# Side-chain preferences of a minibinder against a bacterial tautomerase-like protein

The surface considered here was largely helical, with adjoining loops, and it mixed acidic side chains with an arginine, a tyrosine and several small residues. It belonged to a bacterial 4-oxalocrotonate tautomerase-like domain-containing protein, of which the sequence used may represent a single domain. The binder was a helical miniprotein of 71 residues.

Target sequence: MPKLFVRSTAGTFSHDARASVAAELTELGIACEELADRQEVREGVWVVFDEWSPETVFSAGRAATRQTIVLEVFALEGGLDAYARQRLIAEATSVLDEHAEAAEYRTPTFVVIHDIPGSRWGMYGEQVELAALREPA

Starting binder sequence: SNEELFEAYMAVWYPYRYQLTLARKTSDGEFKAEYLRIAAEYKAQMAVLDRQVRANQERIDAIEREEPVPN

Backbone model:
């Protein structure tokens, strides 16, 4: 069950846009990792929004353009095969771009996927196994 | 190939998202309903292509895991 961090310049996503993005990225993450249709699995998919002040973002050693979006995905190793990674990157980029406030200047949306072994993935002080998250209810 | 199947999937994905965008921006209920209906047709095509790509990817992954040792 992925943890997704949407990092952007302040004002990129309205209150309603964040709700829409969170719902759509949750469904995308479950689909891409082929997770079980169980409520406790859904609750383990987190979407977290962070904002940067525009003056803290630099590109080519200069203050960045006005709108910047980064998605960091933390996923259990083995959960995303080559197809799932292509799908996640393409679809998440579209979801984020469609919900972003209009901006005169924006950087390309950047998506990065971190593969984490289950031995380095802890919940409630326990290591997590991907196979358990794929078991049907 | 799996690349061709994924390209076919994305060729349906983009029109699907476009219909959803039109539906979101439209205030007229009849136009909104039509855009969502068209989106549902694309989503059905995507589901078919998604199953095909997944099946092919699993077959590729299974081959790559095995060491071919002919008897």
């Amino acid at each position: 069950m992925p943890k997704l961090f949407v990092r952007s310049t302040a004002g990129t996503f309205s209150h309603d846009a964040r709700a829409s993005v969170a719902a759509e990225l949750t469904e995308l993450g479950i689909a891409c990792e082929e997770l079980a249709d169980r409520q406790e699995v859904r609750e383990g998919v987190w979407v977290v929004f962070d904002e940067w002040s525009p003056e803290t973002v630099f590109s080519a050693g200069r203050a960045a353009t006005r709108q910047t979006i980064v998605l960091e995905v933390f996923a259990l190793e083995g959960g995303l095969d080559a197809y799932a990674r292509q799908r996640l990157i393409a679809e998440a980029t579209s979801v984020l771009d469609e919900h972003a406030e209009a901006a005169e200047y924006r950087t390309p949306t950047f998506v990065v996927i971190h593969d984490i072994p289950g031995s380095r993935w802890g919940m409630y002080g326990e290591q997590v196994e991907l196979a358990a998250l794929r078991e049907p209810a | 190939s799996n690349e061709e199947l994924f390209e076919a999937y994305m060729a349906v994905w983009y029109p699907y998202r476009y219909q959803l965008t039109l539906a979101r921006k439209t205030s007229d209920g009849e136009f909104k309903a039509e855009y969502l209906r068209i989106a549902a047709e694309y989503k059905a095509q995507m589901a078919v292509l998604d199953r095909q790509v997944r099946a092919n990817q699993e077959r590729i992954d299974a081959i790559e895991r095995e060491e071919p040792v002919p008897n």

All structures and outcomes were computed rather than measured, with each effect judged by comparing predicted interfaces. Each step changed the best design so far, termed the parent, and was ranked against it.

## The two binder helices

The starting design had no reliably modelled position on the target, so its residues could not be assigned contacts. Step 1 made the change Y9H in the binder's first helix. The ranking was essentially unchanged, and the parent was retained. The histidine variant could not be placed reliably either, so the comparison said little about which ring suited the position.

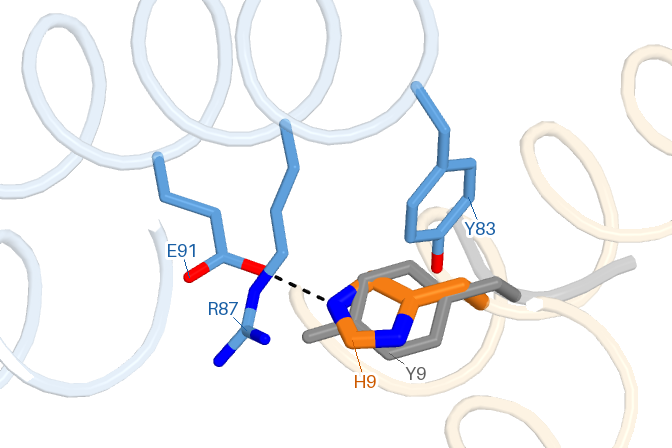
The Y9H change beside target Y83, R87 and E91, with the old side chain in gray, the new one in orange and the target's residues in blue. These views use one predicted model apiece and draw its polar contacts as dashes; the text goes by what most predictions agree on, which may be fewer bonds.

Step 2 combined D50P and R54H, replacing two charged residues in the second helix. The variant ranked lower, and its placement remained uncertain. Proline tends to disrupt helices and histidine gives up most of arginine's positive charge, but the effects of the two changes could not be separated.

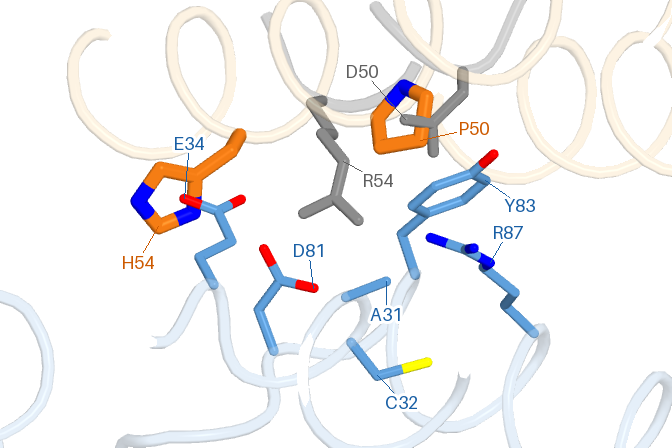
D50P and R54H, shown with target A31, C32, E34, D81, Y83 and R87.

In step 3, F6I in the first helix accompanied D50E in the second, exchanging an aromatic ring for a branched side chain and lengthening an acid. Binding was predicted to be weaker. With no dependable model of either complex, there were no contacts to explain the decline or to assign it to one change.

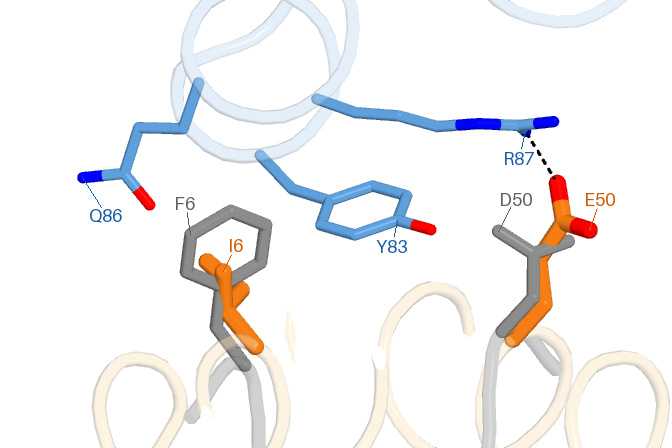
F6I and D50E, shown with target Y83, Q86 and R87.

## The second helix and the region around target Y83

Step 4 introduced V53L in the second helix, where the valine's partners were likewise unknown. The modelled interface improved greatly, and the variant became the parent. The binder now occupied a well-defined position, with L53 resting against target Y83. Leucine reaches farther than valine and is better suited to a helix, so it may have both met the tyrosine ring and steadied the surrounding backbone.

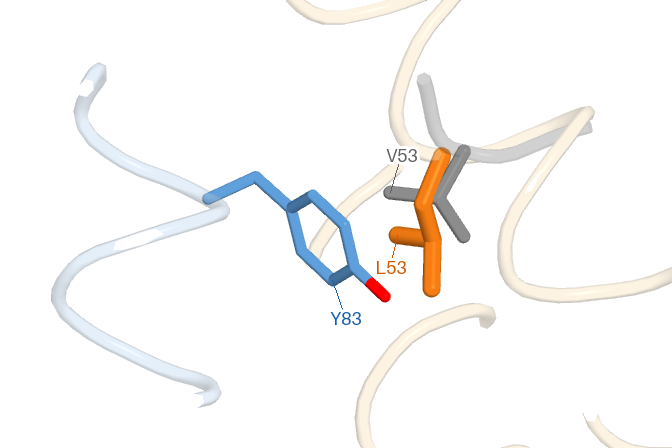
V53L, shown with target Y83.

Step 5 made the change R54V. In the parent, binder R54 formed a salt bridge with target E34, hydrogen-bonded to the backbone of target A31 and lay against E34 and Y83, although it also approached the positive charge of target R87. The variant ranked lower. Valine kept only the Y83 contact, and binder E58 now sat near the similarly charged target E34. The arginine's polar interactions apparently outweighed any repulsion from R87.

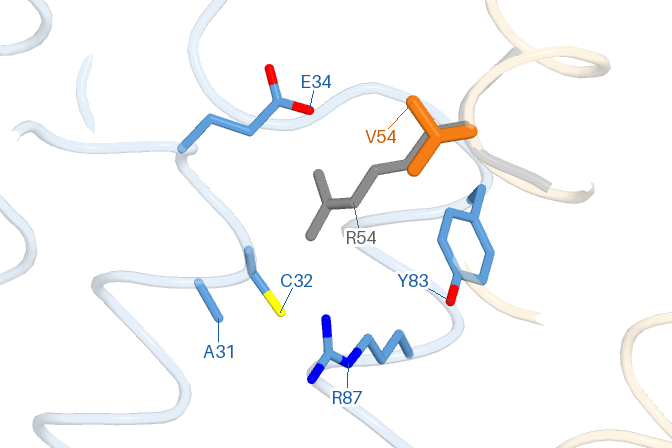
R54V, shown with target A31, C32, E34, Y83 and R87.

Step 6 applied R54H alone to the same arginine, with its links to target A31, E34 and Y83. The modelled interface deteriorated. Histidine still touched E34 and Y83 but made neither the salt bridge nor the backbone hydrogen bond. This suggested that a shorter, mostly neutral side chain could not replace arginine merely by lying against the same neighbours.

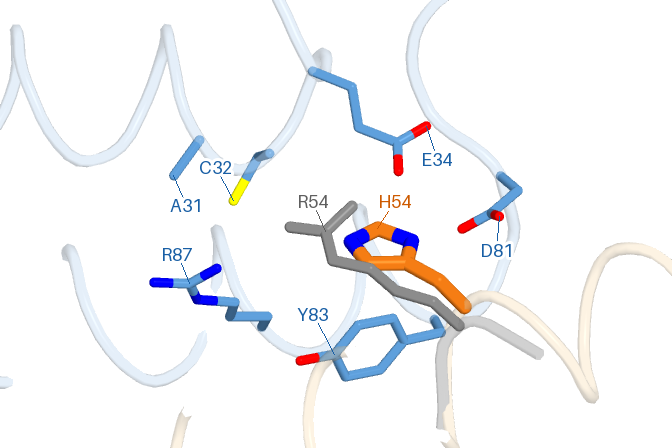
R54H, shown with target A31, C32, E34, D81, Y83 and R87.

About a turn farther along the helix, step 7 introduced Q57I at a glutamine that lay against target D81 and Y83. The design was predicted to bind far more weakly and could no longer be placed with confidence. A hydrophobic side chain that branches close to the backbone may have fitted poorly beside the acidic loop residue D81.

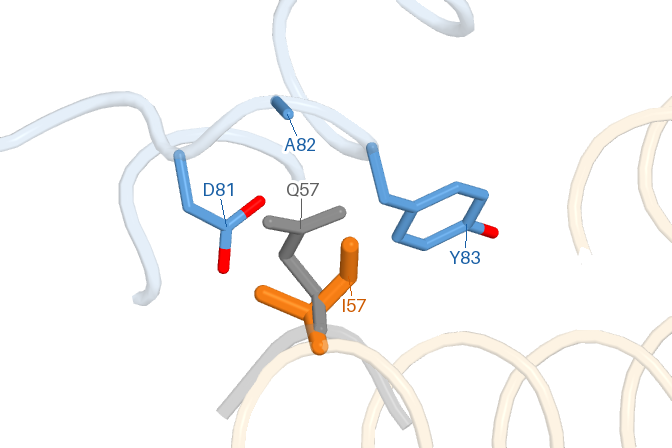
Q57I, shown with target D81, A82 and Y83.

Step 8 made the change R54M, putting a flexible, uncharged side chain in place of the arginine that bonded to target A31 and E34. This variant ranked below the parent. Methionine retained contact with target Y83 alone. It could plausibly imitate the hydrocarbon stem of arginine, but not the charged, hydrogen-bonding tip.

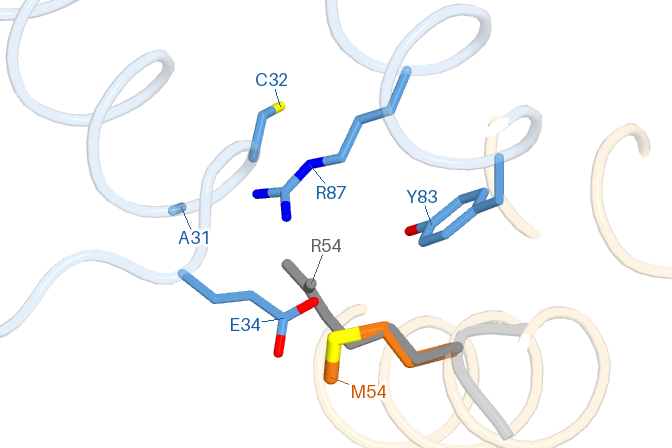
R54M, shown with target A31, C32, E34, Y83 and R87.

In step 9, R54Y placed a large aromatic ring where arginine had met target A31, E34 and Y83. The modelled interface deteriorated sharply, and the binder's position became uncertain. Rigid bulk may have compounded the loss of charge, although no reliable contacts were available to confirm this.

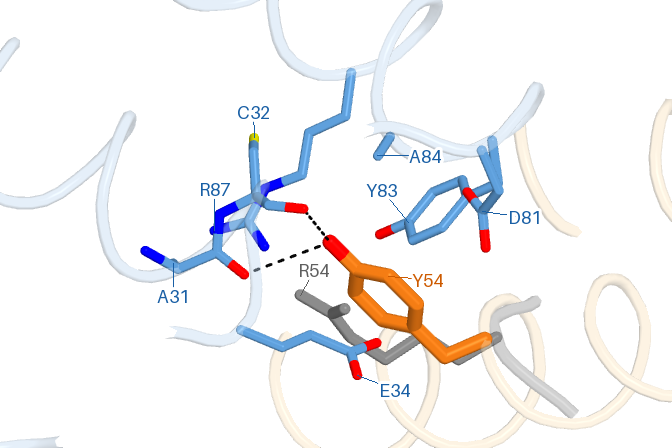
R54Y, shown with target A31, C32, E34, D81, Y83, A84 and R87.

Step 10 paired L53M with R54M. Both original residues touched target Y83, and the arginine also bonded to target A31 and E34. The variant ranked far lower and lacked a dependable placement. Because R54M alone had cost less, the leucine seemed to matter in this setting, perhaps because it offered the tyrosine a less mobile surface than methionine did. The parent still carried V53L only.

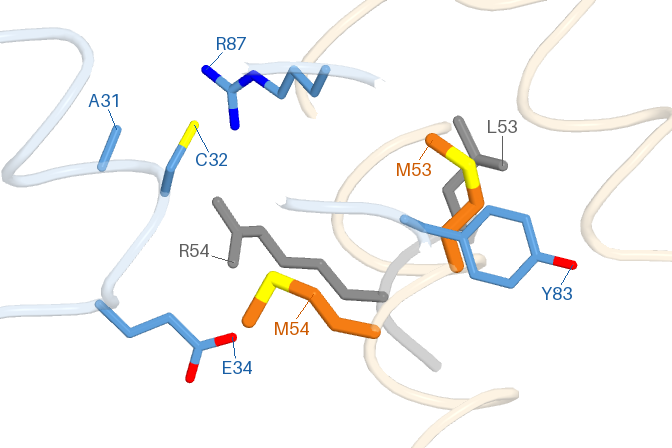
L53M and R54M, shown with target A31, C32, E34, Y83 and R87.

## The first helix and the target's helical face

Step 11 introduced F6S at a phenylalanine that nestled against target Y83, Q86 and R87. Predicted binding became much weaker. Serine made no consistent contact with the target. Farther along the helix, binder M10 lost its contact with target A90, and binder W13 lost its hydrogen bond to target S94. The ring at position 6 therefore appeared to help seat a longer stretch of the first helix.

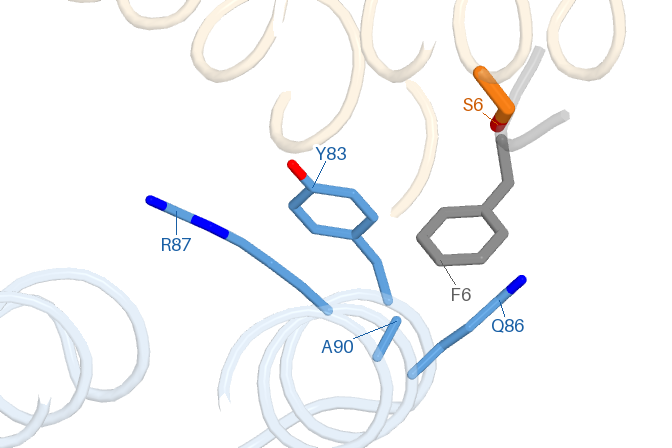
F6S, shown with target Y83, Q86, R87 and A90.

Step 12 combined Y9N and R17Y. Binder Y9 had lain against target R87 and E91 and hydrogen-bonded to both, while binder R17 had formed salt bridges with target E24 and E98. The design ranked far below the parent. N9 now hydrogen-bonded to target Y83, and Y17 hydrogen-bonded to target E24 while touching E24, V95 and E98. Binder W13 switched its hydrogen bond from target S94 to E91, and target E98 gained a contact with binder T21 and a salt bridge with binder R24. These new interactions evidently did not compensate for those lost, though the cost could not be divided between the changes.

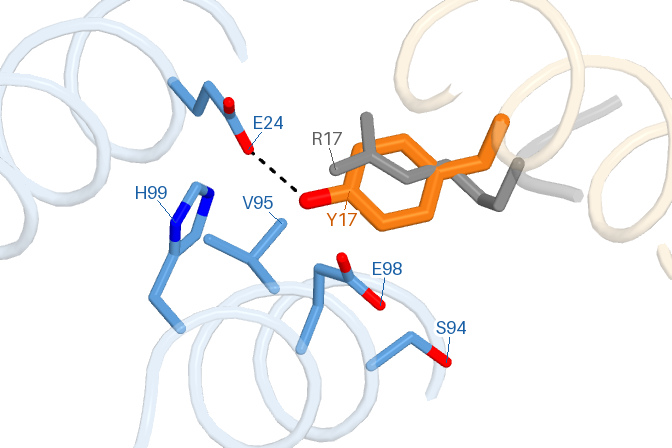
R17Y, shown with target E24, S94, V95, E98 and H99.

Step 13 made the change F6W, enlarging the ring that met target Y83, Q86 and R87. The variant was predicted to bind more tightly and became the parent, now carrying F6W and V53L. Tryptophan preserved the phenylalanine's contacts and also reached target A90. Its fused rings probably covered more of the helical surface, where the small alanine side chain left room.

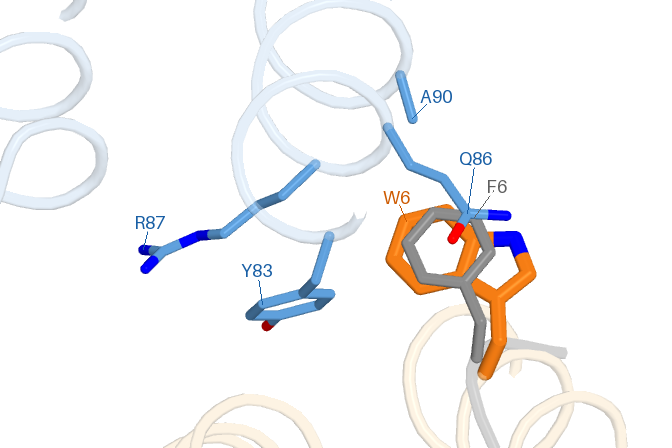
F6W, shown with target Y83, Q86, R87 and A90.

## The target's glutamates

Step 14 brought together M46L and E58R in the second helix, where neither original residue made a persistent contact with the target. The modelled interface improved, and both changes were carried forward. R58 formed a salt bridge with target E34, whereas L46 remained without a regular partner on the target. Reversing the charge near an acidic loop was the more visible explanation, but neither change was tested alone, and an effect of leucine within the binder could not be excluded.

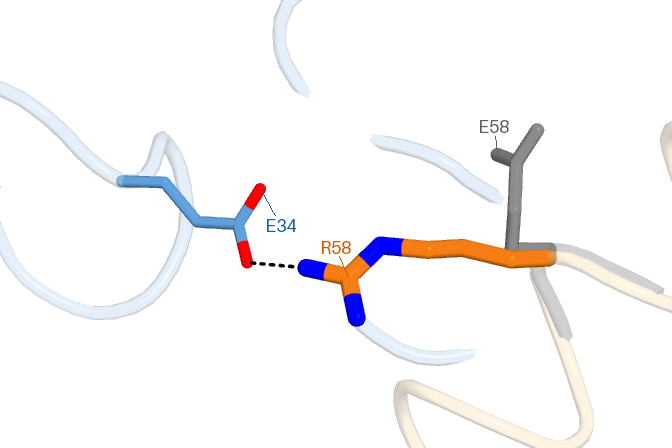
E58R, shown with target E34.

In step 15, R17N altered the first-helix arginine that paired with target E24 and E98. The variant ranked much lower. Asparagine only grazed target S94, and binder W13 lost its hydrogen bond to that serine. Binder Y9 gained contact with target R87, and binder T21 both touched and hydrogen-bonded to target E98. In keeping with step 12, the result suggested that position 17 needed length and positive charge to span the target's glutamates.

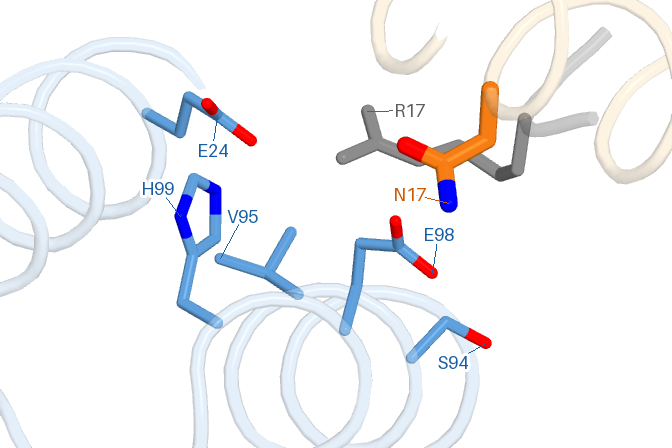
R17N, shown with target E24, S94, V95, E98 and H99.

## The target segment from D81 to A90

Step 16 introduced W6Y at the tryptophan that covered target Y83, Q86, R87 and A90. The modelled interface deteriorated severely. Tyrosine stayed against Y83 and Q86 and added a hydrogen bond to the Q86 backbone, but the contacts with R87 and A90 disappeared. Broad coverage seemed to count for more than an added polar bond, and the hydroxyl may have drawn the ring away from R87, which even phenylalanine had reached.

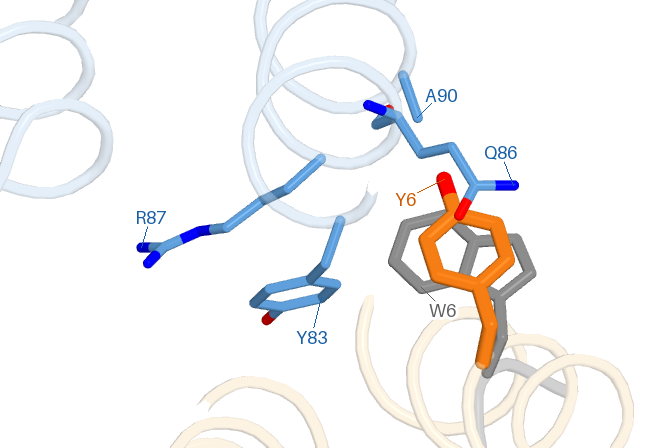
W6Y, shown with target Y83, Q86, R87 and A90.

Step 17 made the change Q57N, shortening a second-helix glutamine that in this parent touched target D81, A82 and Y83. Weaker binding was predicted. Asparagine remained against D81 and Y83 and formed hydrogen bonds to D81 and the Y83 backbone, but it no longer met A82. Since the amide group was preserved, the decline probably reflected its shorter reach.

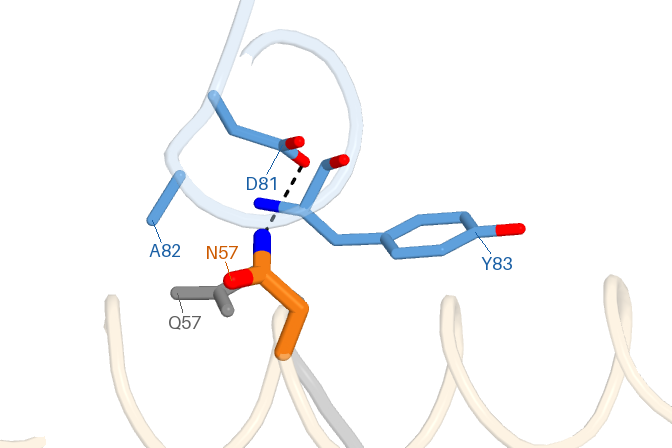
Q57N, shown with target D81, A82 and Y83.

In step 18, Q57V put a small hydrophobic residue in place of the same glutamine beside target D81, A82 and Y83. The design ranked lower, and the parent was kept. Valine touched D81 and Y83 but, like asparagine, missed A82. Taken with the isoleucine variant, this pointed to a preference for a long polar side chain with an unbranched stem.

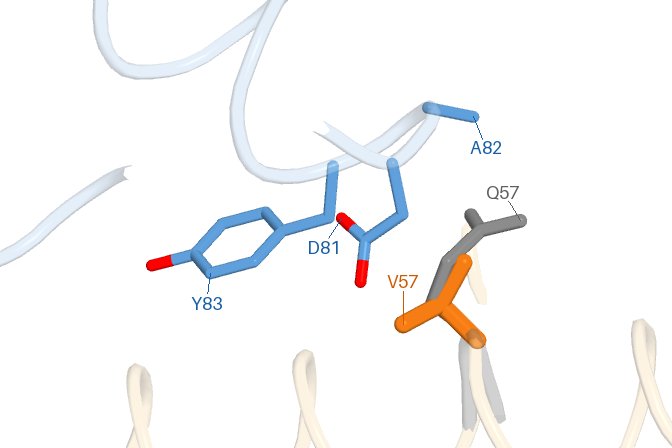
Q57V, shown with target D81, A82 and Y83.

## The interface as a whole

The best design was that of step 14, which carried F6W, M46L, V53L and E58R. It ranked far higher than the starting design, and its interface was predicted with confidence.

Final binder sequence: SNEELWEAYMAVWYPYRYQLTLARKTSDGEFKAEYLRIAAEYKAQLAVLDRQLRANQRRIDAIEREEPVPN

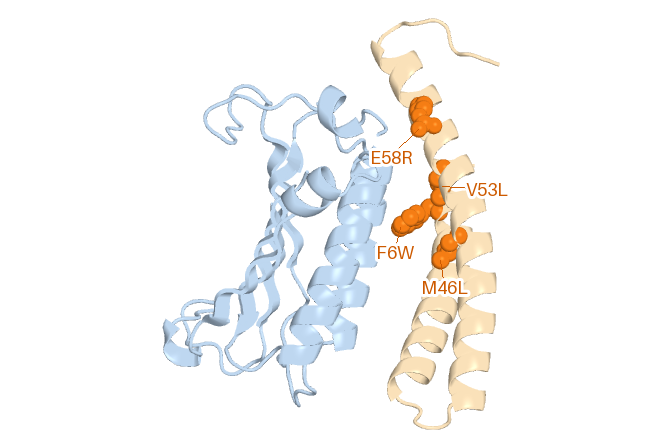
The whole final complex, with the target in pale blue, the binder in pale orange and the side chains that differ from the start as orange spheres.

The predictions favored a binder whose two helices converged on target Y83. On the first helix, they favored a broad aromatic side chain at position 6, with tryptophan the best of those tried, and arginine at position 17 to pair with target E24 and E98. Between these positions, binder Y9 hydrogen-bonded to target R87 and E91, M10 touched target A90, and W13 hydrogen-bonded to target S94, although the separate worth of these contacts was not established.

On the second helix, the predictions favored leucine at 53 against target Y83, arginine at 54 to engage target E34 and the A31 backbone, and glutamine at 57 across target D81 to Y83. Arginine at 58, also facing E34, was favored in combination with leucine at 46. Binder D50 hydrogen-bonded to target Y83 and formed a salt bridge with target R87, but was never changed alone. Binder D61 remained near the like charge of target D81, with untested consequences.

The changes to avoid, according to the predictions, were a smaller side chain at 6, valine at 53, uncharged replacements at 17 or 54, and shorter or branched hydrophobic residues at 57. New hydrogen bonds did not make up for lost surface coverage or for the loss of an arginine paired with the target's glutamates.